Our target was a PepSY domain-containing protein from Thalassospira, with this sequence: MLKILAAVVALSTYGFLPTLASAEEVSCNAPKDQWQKPEALQTMLEAKGWKVKRIKTEDGCYEVYALDDKGERVETFFDPASLEAVNKKDGD

Our binder was a 114-residue nanobody, which started out as: QVQLVETGGGLVQPGGSLRLSCTASGFTFSSKYMTWYRQAPGKQRELVAVINPDGSNANYTDSVRGRFTISRDNTKNMVYLQMNSLKPEDTAVYYCNVLGGRSWGQGTQVTVSS

Predicted structure:
Amino acid sequence: MLKILAAVVALSTYGFLPTLASAEEVSCNAPKDQWQKPEALQTMLEAKGWKVKRIKTEDGCYEVYALDDKGERVETFFDPASLEAVNKKDGD
Amino acid sequence: QVQLVETGGGLVQPGGSLRLSCTASGFTFSSKYMTWYRQAPGKQRELVAVINPDGSNANYTDSVRGRFTISRDNTKNMVYLQMNSLKPEDTAVYYCNVLGGRSWGQGTQVTVSS
Repeated sequence: MLKILAAVVALSTYGFLPTLASAEEVSCNAPKDQWQKPEALQTMLEAKGWKVKRIKTEDGCYEVYALDDKGERVETFFDPASLEAVNKKDGD
Repeated sequence: QVQLVETGGGLVQPGGSLRLSCTASGFTFSSKYMTWYRQAPGKQRELVAVINPDGSNANYTDSVRGRFTISRDNTKNMVYLQMNSLKPEDTAVYYCNVLGGRSWGQGTQVTVSS
């Protein structure tokens, strides 16, 4: 199971730093001509009860900063063609 | 097998109204978010509206907000799109789908004459 652990521990002579690599390891590769508009993603997430604060493009994905339907802050990546989540907070 | 059958399209004058219907099968309809998309010639298919499983909440893209209404009838496995105040830019083939679905029906043509 690839966990994508570029985490390093900063406490050793080798400079192990626990990098927050989970978001850095996410990538998407949908062809640009298949991308849906960011408005579509926002429209879908709001219908699910999310309050979307920002959508930006990162590593071929949409990265969403939002409050989820329980009011918790989330930072989640989505495939821009299918609009499916591509991170561990997916649940689906 | 997911099957989606869209009906209700036609030719209408600007300012007119149409009601689209979609019959869905091959999945547990009442547990899924349902969507309408549209595709104009030479353009990508684009989201129009989305509705939650019990029909209590819906959302729309800005181009149709206030003019279109999505609704559903879970007893009939149907989703609808009421389109009012139609504009020439609404001309497209309209498709329903389950959210995230990769199977598409034939769609129904809506033509708004200018």

Everything said here about structures and binding comes from computation, not measurement. Residues are numbered sequentially along each chain, rather than by an antibody scheme.

Let's begin with the site. It centred on a helical stretch of the target from Glu39 to Lys48, flanked by the loops carrying Gln36 and Glu84. The nanobody's framework supplied Leu47, which lay against the helix, and Tyr37, which hydrogen-bonded to target Gln36. From the binder's variable loops, the CDRs, came Tyr33, Val50, Asn57, Asn59 and Leu99, all touching the helix, and Arg102, which formed a salt bridge with target Glu84.

Each candidate was made from the best design up to that point, which we'll call the parent sequence.

## Candidate 1: Y33I

Predicted binding by the Y33I variant trailed far behind that of the parent sequence. Tyr33, in the binder's CDR1, had rested against target Ala47 and Lys48. With isoleucine there, the nanobody could not be placed reliably, so we had no new contacts to inspect. Perhaps a short, branched side chain could not replace the broad face of a ring.

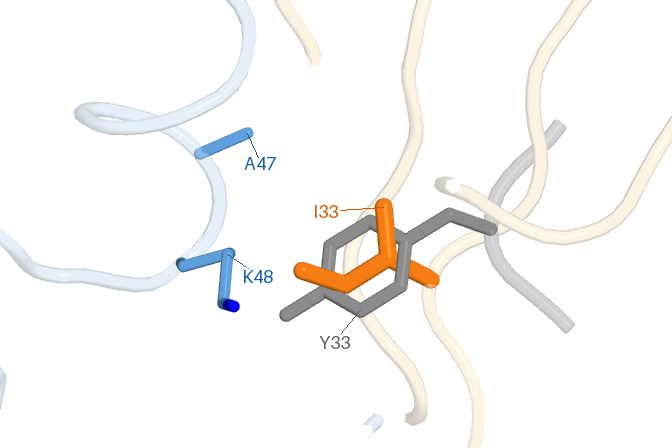
Y33I is shown beside target Ala47 and Lys48, with the old side chain in gray, the new one in orange and the target's residues in blue. Each close-up shows one of several predicted models, with close polar atoms joined by dashes; a bond that most other predictions lack is treated as absent in the text.

## Candidate 2: L99F

L99F was expected to strengthen the complex with the target. In the binder's CDR3, Leu99 had touched only target Met44. Phenylalanine kept that contact and reached target Leu83 and Glu84, while binder Val50 also settled against Met44. The larger side chain probably filled the space between helix and loop more fully. We carried L99F forward.

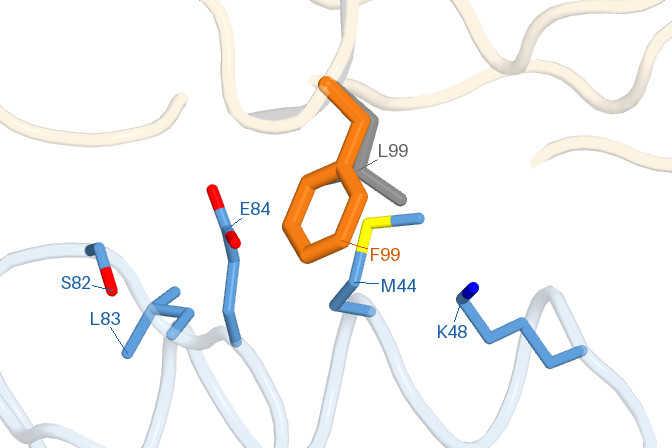
L99F is shown with target Met44, Lys48, Ser82, Leu83 and Glu84.

## Candidate 3: Y33D/F99L

When Y33D/F99L was introduced into the parent sequence, modelled binding was greatly weakened. The binder gave up both the ring against target Ala47 and Lys48 and the ring against Met44, Leu83 and Glu84, and no dependable complex emerged. Since the starting design had docked with Leu99, the small, charged aspartate was the likelier cause of so large a loss, though both substitutions may have contributed.

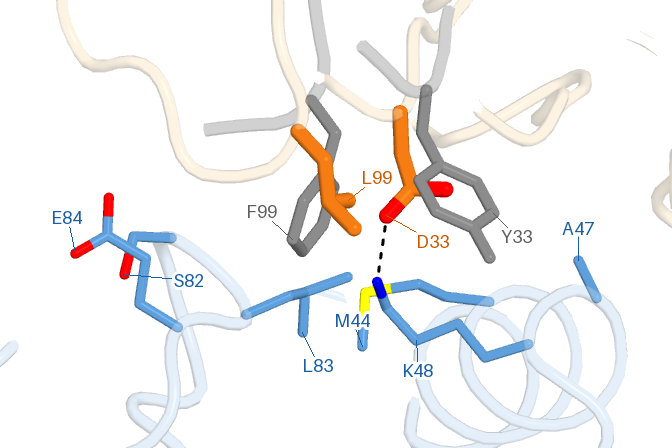
Y33D/F99L is shown with target Met44, Ala47, Lys48, Leu83 and Glu84.

## Candidate 4: N57W

The N57W substitution severely compromised predicted affinity. Asn57, in the binder's CDR2, had hydrogen-bonded to the backbone of target Ala47, and the tryptophan variant had no trustworthy placement. The missing bond and the bulk of a rigid double ring were both possible causes, and this candidate alone could not separate them.

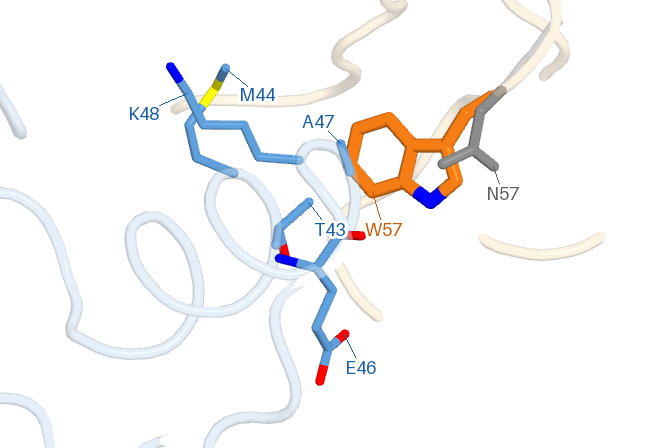
N57W is laid onto the parent's pose, near target Thr43, Glu46, Ala47 and Lys48.

## Candidate 5: N59H

N59H, compared with the parent sequence, was predicted to reduce affinity sharply. Asn59 in CDR2 had nestled against target Thr43 and Ala47, hydrogen-bonding to the Thr43 backbone and to Glu46. With histidine, the binding mode became uncertain. Histidine can form hydrogen bonds too, but its ring presumably did not fit where the compact amide had.

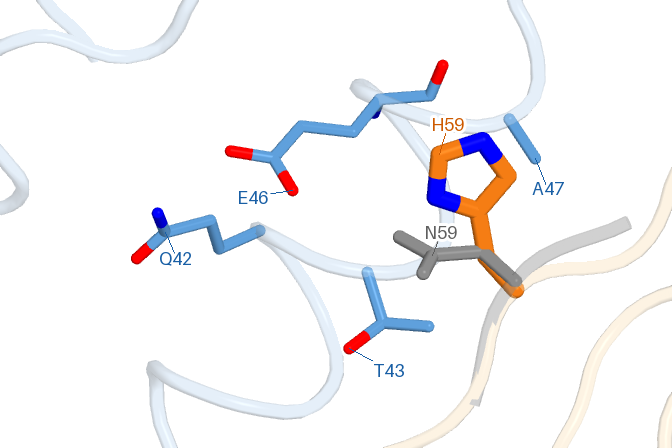
N59H is shown with target Gln42, Thr43, Glu46 and Ala47.

## Candidate 6: G100N

Computed binding by the G100N variant surpassed that of the parent sequence. Gly100 in CDR3 had only grazed target Glu84, whereas asparagine lay against it and formed a hydrogen bond. An amide is a natural donor for an acidic neighbour, and it seems to have put an underused position to work. The parent sequence now carried L99F/G100N.

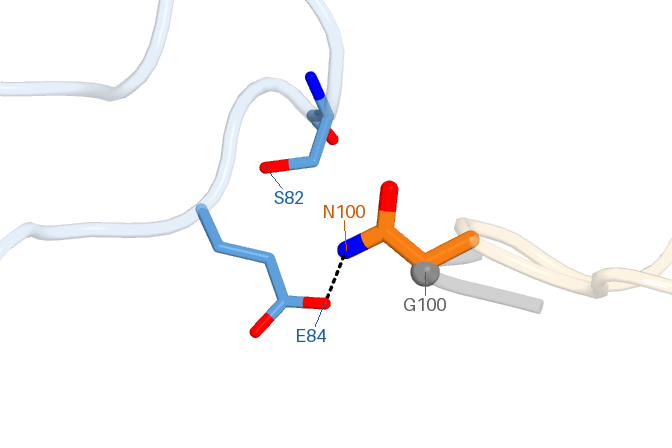
G100N is shown with target Ser82 and Glu84.

## Candidate 7: N57R

N57R was expected to leave the complex about as stable as before. The binder's Asn57 had hydrogen-bonded to the backbone of target Ala47, and arginine leaned against that residue instead. So the bond was replaceable, which suggests that tryptophan's problem had been shape: arginine is also large, but it can bend. With no clear gain, we kept the parent sequence.

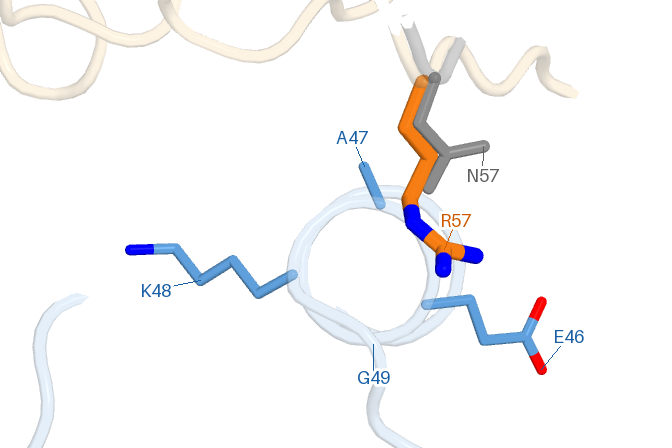
N57R is shown with target Glu46, Ala47, Lys48 and Gly49.

## Candidate 8: V50Q

When V50Q was introduced, predicted binding became much weaker. Val50 in CDR2 had sat against target Thr43, Met44 and Ala47, in the middle of the helical face. The variant yielded no credible arrangement, plausibly because a longer, polar side chain suited neither the room nor the chemistry of this largely nonpolar patch.

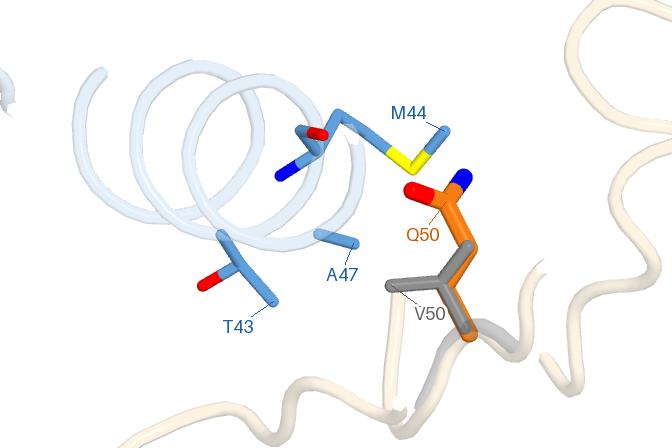
V50Q is laid onto the parent's pose, beside target Thr43, Met44 and Ala47.

## Candidate 9: S56G

The S56G substitution left computed affinity essentially intact. Neither serine nor glycine at this CDR2 position made lasting contact with the target, so there was probably little to lose or gain. The parent sequence kept its serine.

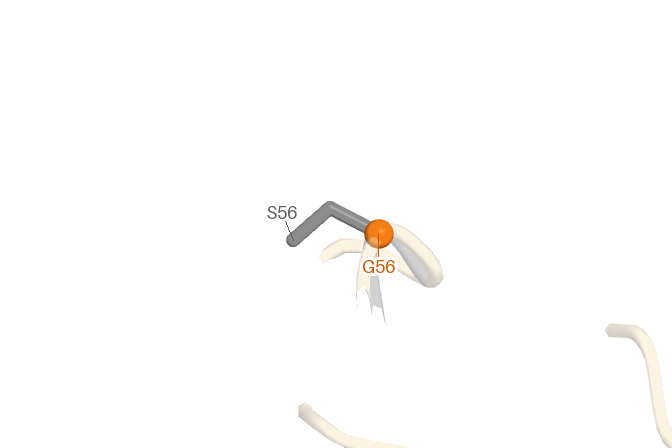
S56G is shown with no target residue near enough to be drawn.

## Candidate 10: V50I/N57I

V50I/N57I was predicted to reduce affinity greatly. In the parent's CDR2, Val50 had touched target Thr43, Met44 and Ala47, and Asn57 had bonded to the Ala47 backbone. The variant could not be positioned with any certainty. Extra bulk at 50 or a stiff branch at 57 might have crowded the helix, but neither substitution was tried alone.

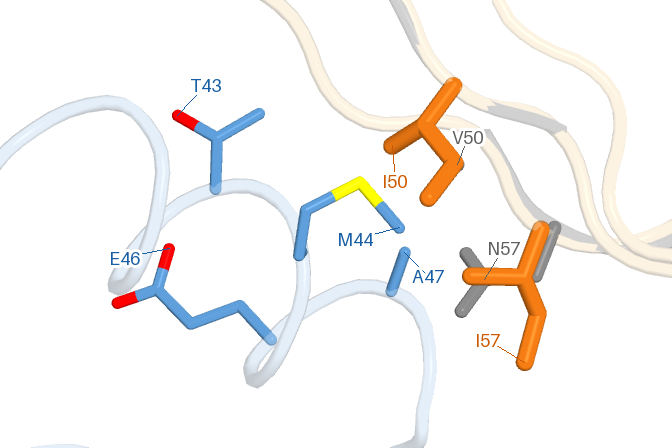
V50I/N57I is laid onto the parent's pose, with target Thr43, Met44, Glu46 and Ala47.

## Candidate 11: Y33F/F99L

Modelled binding by the Y33F/F99L variant fell short of that of the parent sequence. Binder Phe33 still met target Ala47 and Lys48, as tyrosine had. Leu99 kept contact with target Met44 but lost Leu83. Elsewhere, binder Leu47 and Val50 lost touch with Met44, and Asn100 lost its hydrogen bond to target Glu84.

Undoing the earlier gain at 99 could explain the decline, so the value of the tyrosine hydroxyl remained unknown. Notice, though, that a ring alone preserved the contacts at 33.

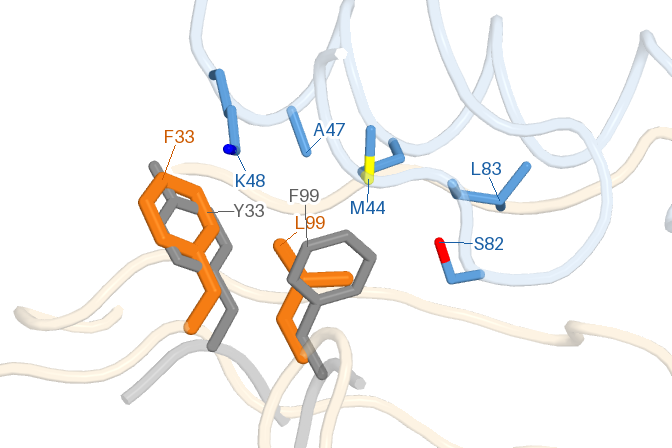
Y33F/F99L is shown with target Met44, Ala47, Lys48 and Leu83.

## Candidate 12: Y33L

Y33L was expected to weaken the complex substantially. Without the CDR1 ring against target Ala47 and Lys48, the nanobody had no well-defined position. Leucine is hydrophobic and branches further from the backbone than isoleucine, yet it too fared poorly. Apparently this spot needed more than a greasy side chain.

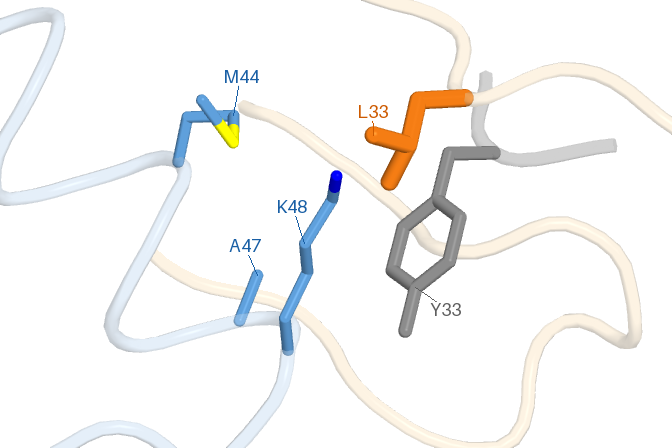
Y33L is shown with target Met44, Ala47 and Lys48.

## Candidate 13: N57G/N59H

When N57G/N59H was introduced, computed binding dropped steeply. The pair removed the CDR2 amides that had hydrogen-bonded to target Thr43, Glu46 and Ala47, and no reliable complex was found. N59H had been very damaging by itself, so we learned little about glycine at 57.

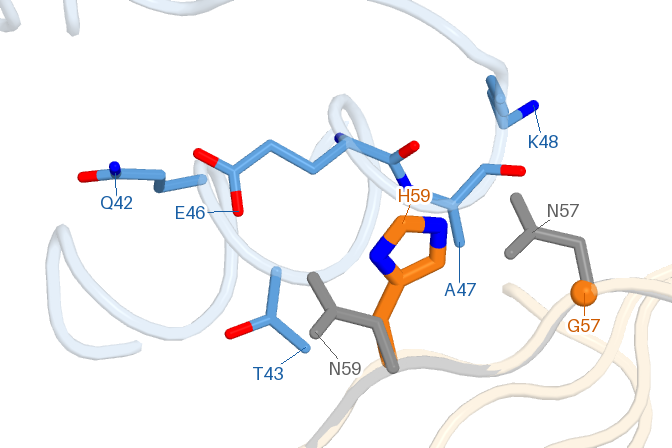
N57G/N59H is laid onto the parent's pose, near target Thr43, Glu46 and Ala47.

## Candidate 14: Y33I

The Y33I substitution, now made in the L99F/G100N parent, again badly compromised predicted affinity. Replacing the tyrosine that lay on target Ala47 and Lys48 left the docking unresolved. The added CDR3 contacts evidently could not compensate.

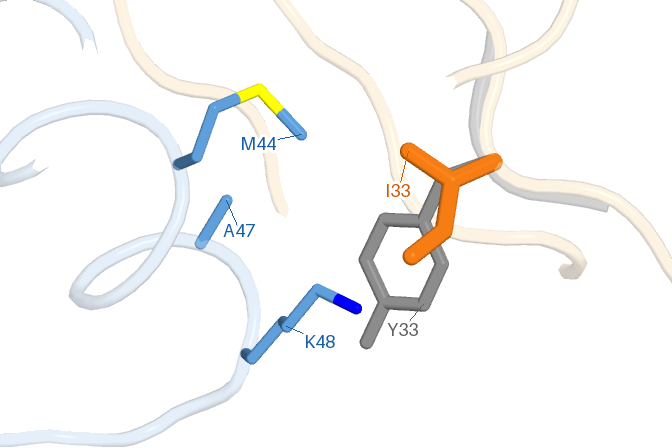
Y33I is laid onto the parent's pose, beside target Met44, Ala47 and Lys48.

## Candidate 15: Y33R/N57F

Y33R/N57F, compared with the parent sequence, was predicted to lower affinity by a wide margin. Binder Tyr33 had touched target Ala47 and Lys48, and Asn57 had bonded to the Ala47 backbone. The variant's contacts could not be established. A positive charge near the lysine and a rigid ring at 57 were both plausible liabilities, but we could not divide the blame.

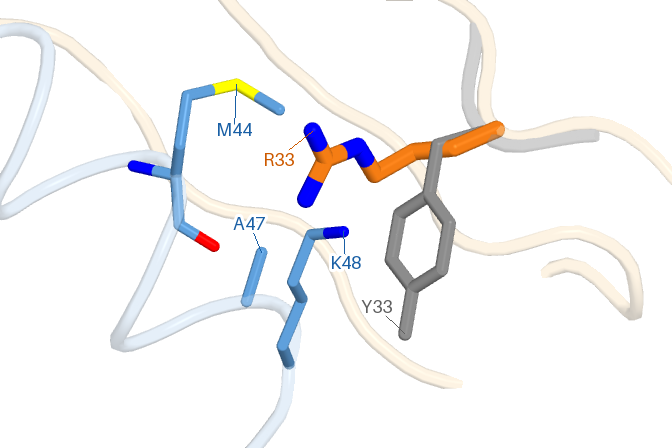
The Y33R substitution of this pair is laid onto the parent's pose, with target Met44, Ala47 and Lys48.

## Candidate 16: Y33R

Predicted binding by the Y33R variant lagged far behind that of the parent sequence. Arginine at this CDR1 position was enough, by itself, to leave no convincing complex. It removed the aromatic surface against target Ala47 and Lys48, and its charge may also have repelled the lysine.

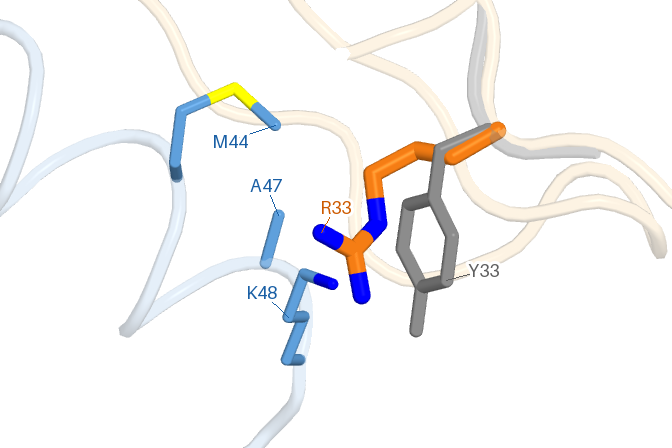
Y33R is laid onto the parent's pose, beside target Met44, Ala47 and Lys48.

## Candidate 17: N100Q

N100Q was expected to weaken the complex. Glutamine in CDR3 still touched target Glu84, but its hydrogen bond went to the backbone of target Leu83 instead, and binder Phe99 gained contact with target Lys48. The shorter amide may have fitted this loop better, although the contacts alone did not clearly explain the loss.

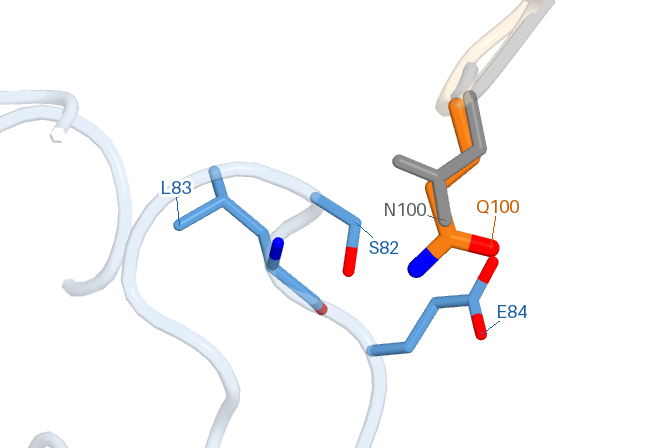
N100Q is shown with target Ser82, Leu83 and Glu84.

## Candidate 18: N57R/F99E

When N57R/F99E was introduced into the parent sequence, predicted binding improved. In CDR3, Glu99 gave up phenylalanine's contact with target Leu83, stayed against Met44 and formed a salt bridge with Lys48. In CDR2, Arg57 again rested on target Ala47 in place of the backbone hydrogen bond.

The neighbours adjusted as well. Binder Asn100 moved its hydrogen bond from target Glu84 to the backbone of Ser82, binder Tyr33 lost contact with target Ala47, and binder Asn59 lost its bond to target Glu46.

Because N57R alone had been neutral in this same parent, the gain probably came from F99E, though the two may have cooperated. Glutamate offers methylene groups to a methionine and a negative tip to a lysine, which could have outweighed the lost contacts. We kept both substitutions.

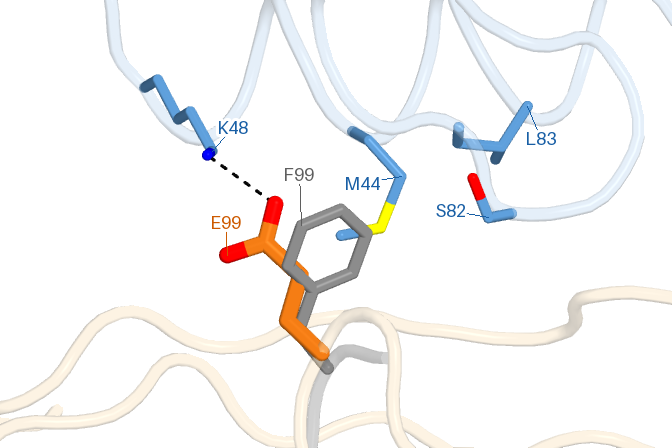
The F99E substitution of this pair is shown with target Met44, Lys48, Ser82 and Leu83.

## The final design

The best design overall carried N57R/L99E/G100N relative to the start. It was predicted to bind far better than the starting nanobody, with a confidently modelled interface.

Its sequence was: QVQLVETGGGLVQPGGSLRLSCTASGFTFSSKYMTWYRQAPGKQRELVAVINPDGSRANYTDSVRGRFTISRDNTKNMVYLQMNSLKPEDTAVYYCNVENGRSWGQGTQVTVSS

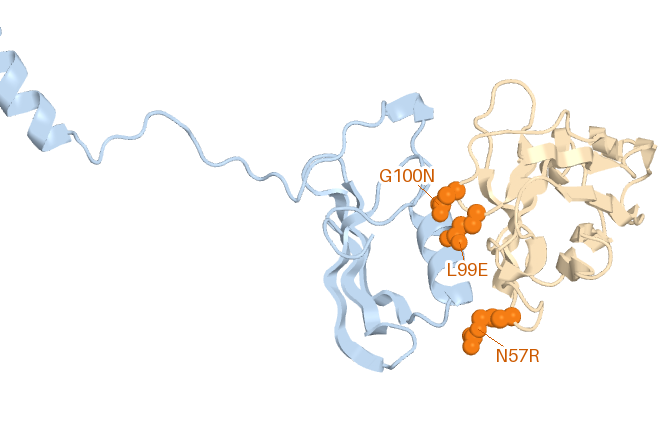
The whole final complex is shown with the target in pale blue, the binder in pale orange and the N57R/L99E/G100N side chains as orange spheres.

So what did this target want from a binder? Along its helix, the predictions favored an aromatic ring at binder position 33 against target Lys48, a small hydrophobic valine at 50 against Thr43, Met44 and Ala47, and asparagine at 59 to bond with the Thr43 backbone. Binder position 57 accepted either asparagine or flexible arginine.

In CDR3, they favored a residue at 99 that touched target Met44 and reached something more: phenylalanine towards Leu83 or, better still alongside binder Arg57, glutamate towards Lys48. At 100 they preferred asparagine, bonding to the target's Ser82 to Glu84 loop, with binder Arg102 paired to Glu84 nearby. The framework completed the modelled interface, with binder Leu47 on the helix, Tyr37 and Gln44 hydrogen-bonded to target Gln36 and the Trp35 backbone, and binder Glu46 paired with target Lys37.

The predictions argued against aliphatic or charged side chains at binder position 33, glutamine at 50, tryptophan at 57, histidine at 59 and, less strongly, glutamine at 100. On the whole, they favored preserving the close fit on the helix and adding well-matched contacts from CDR3.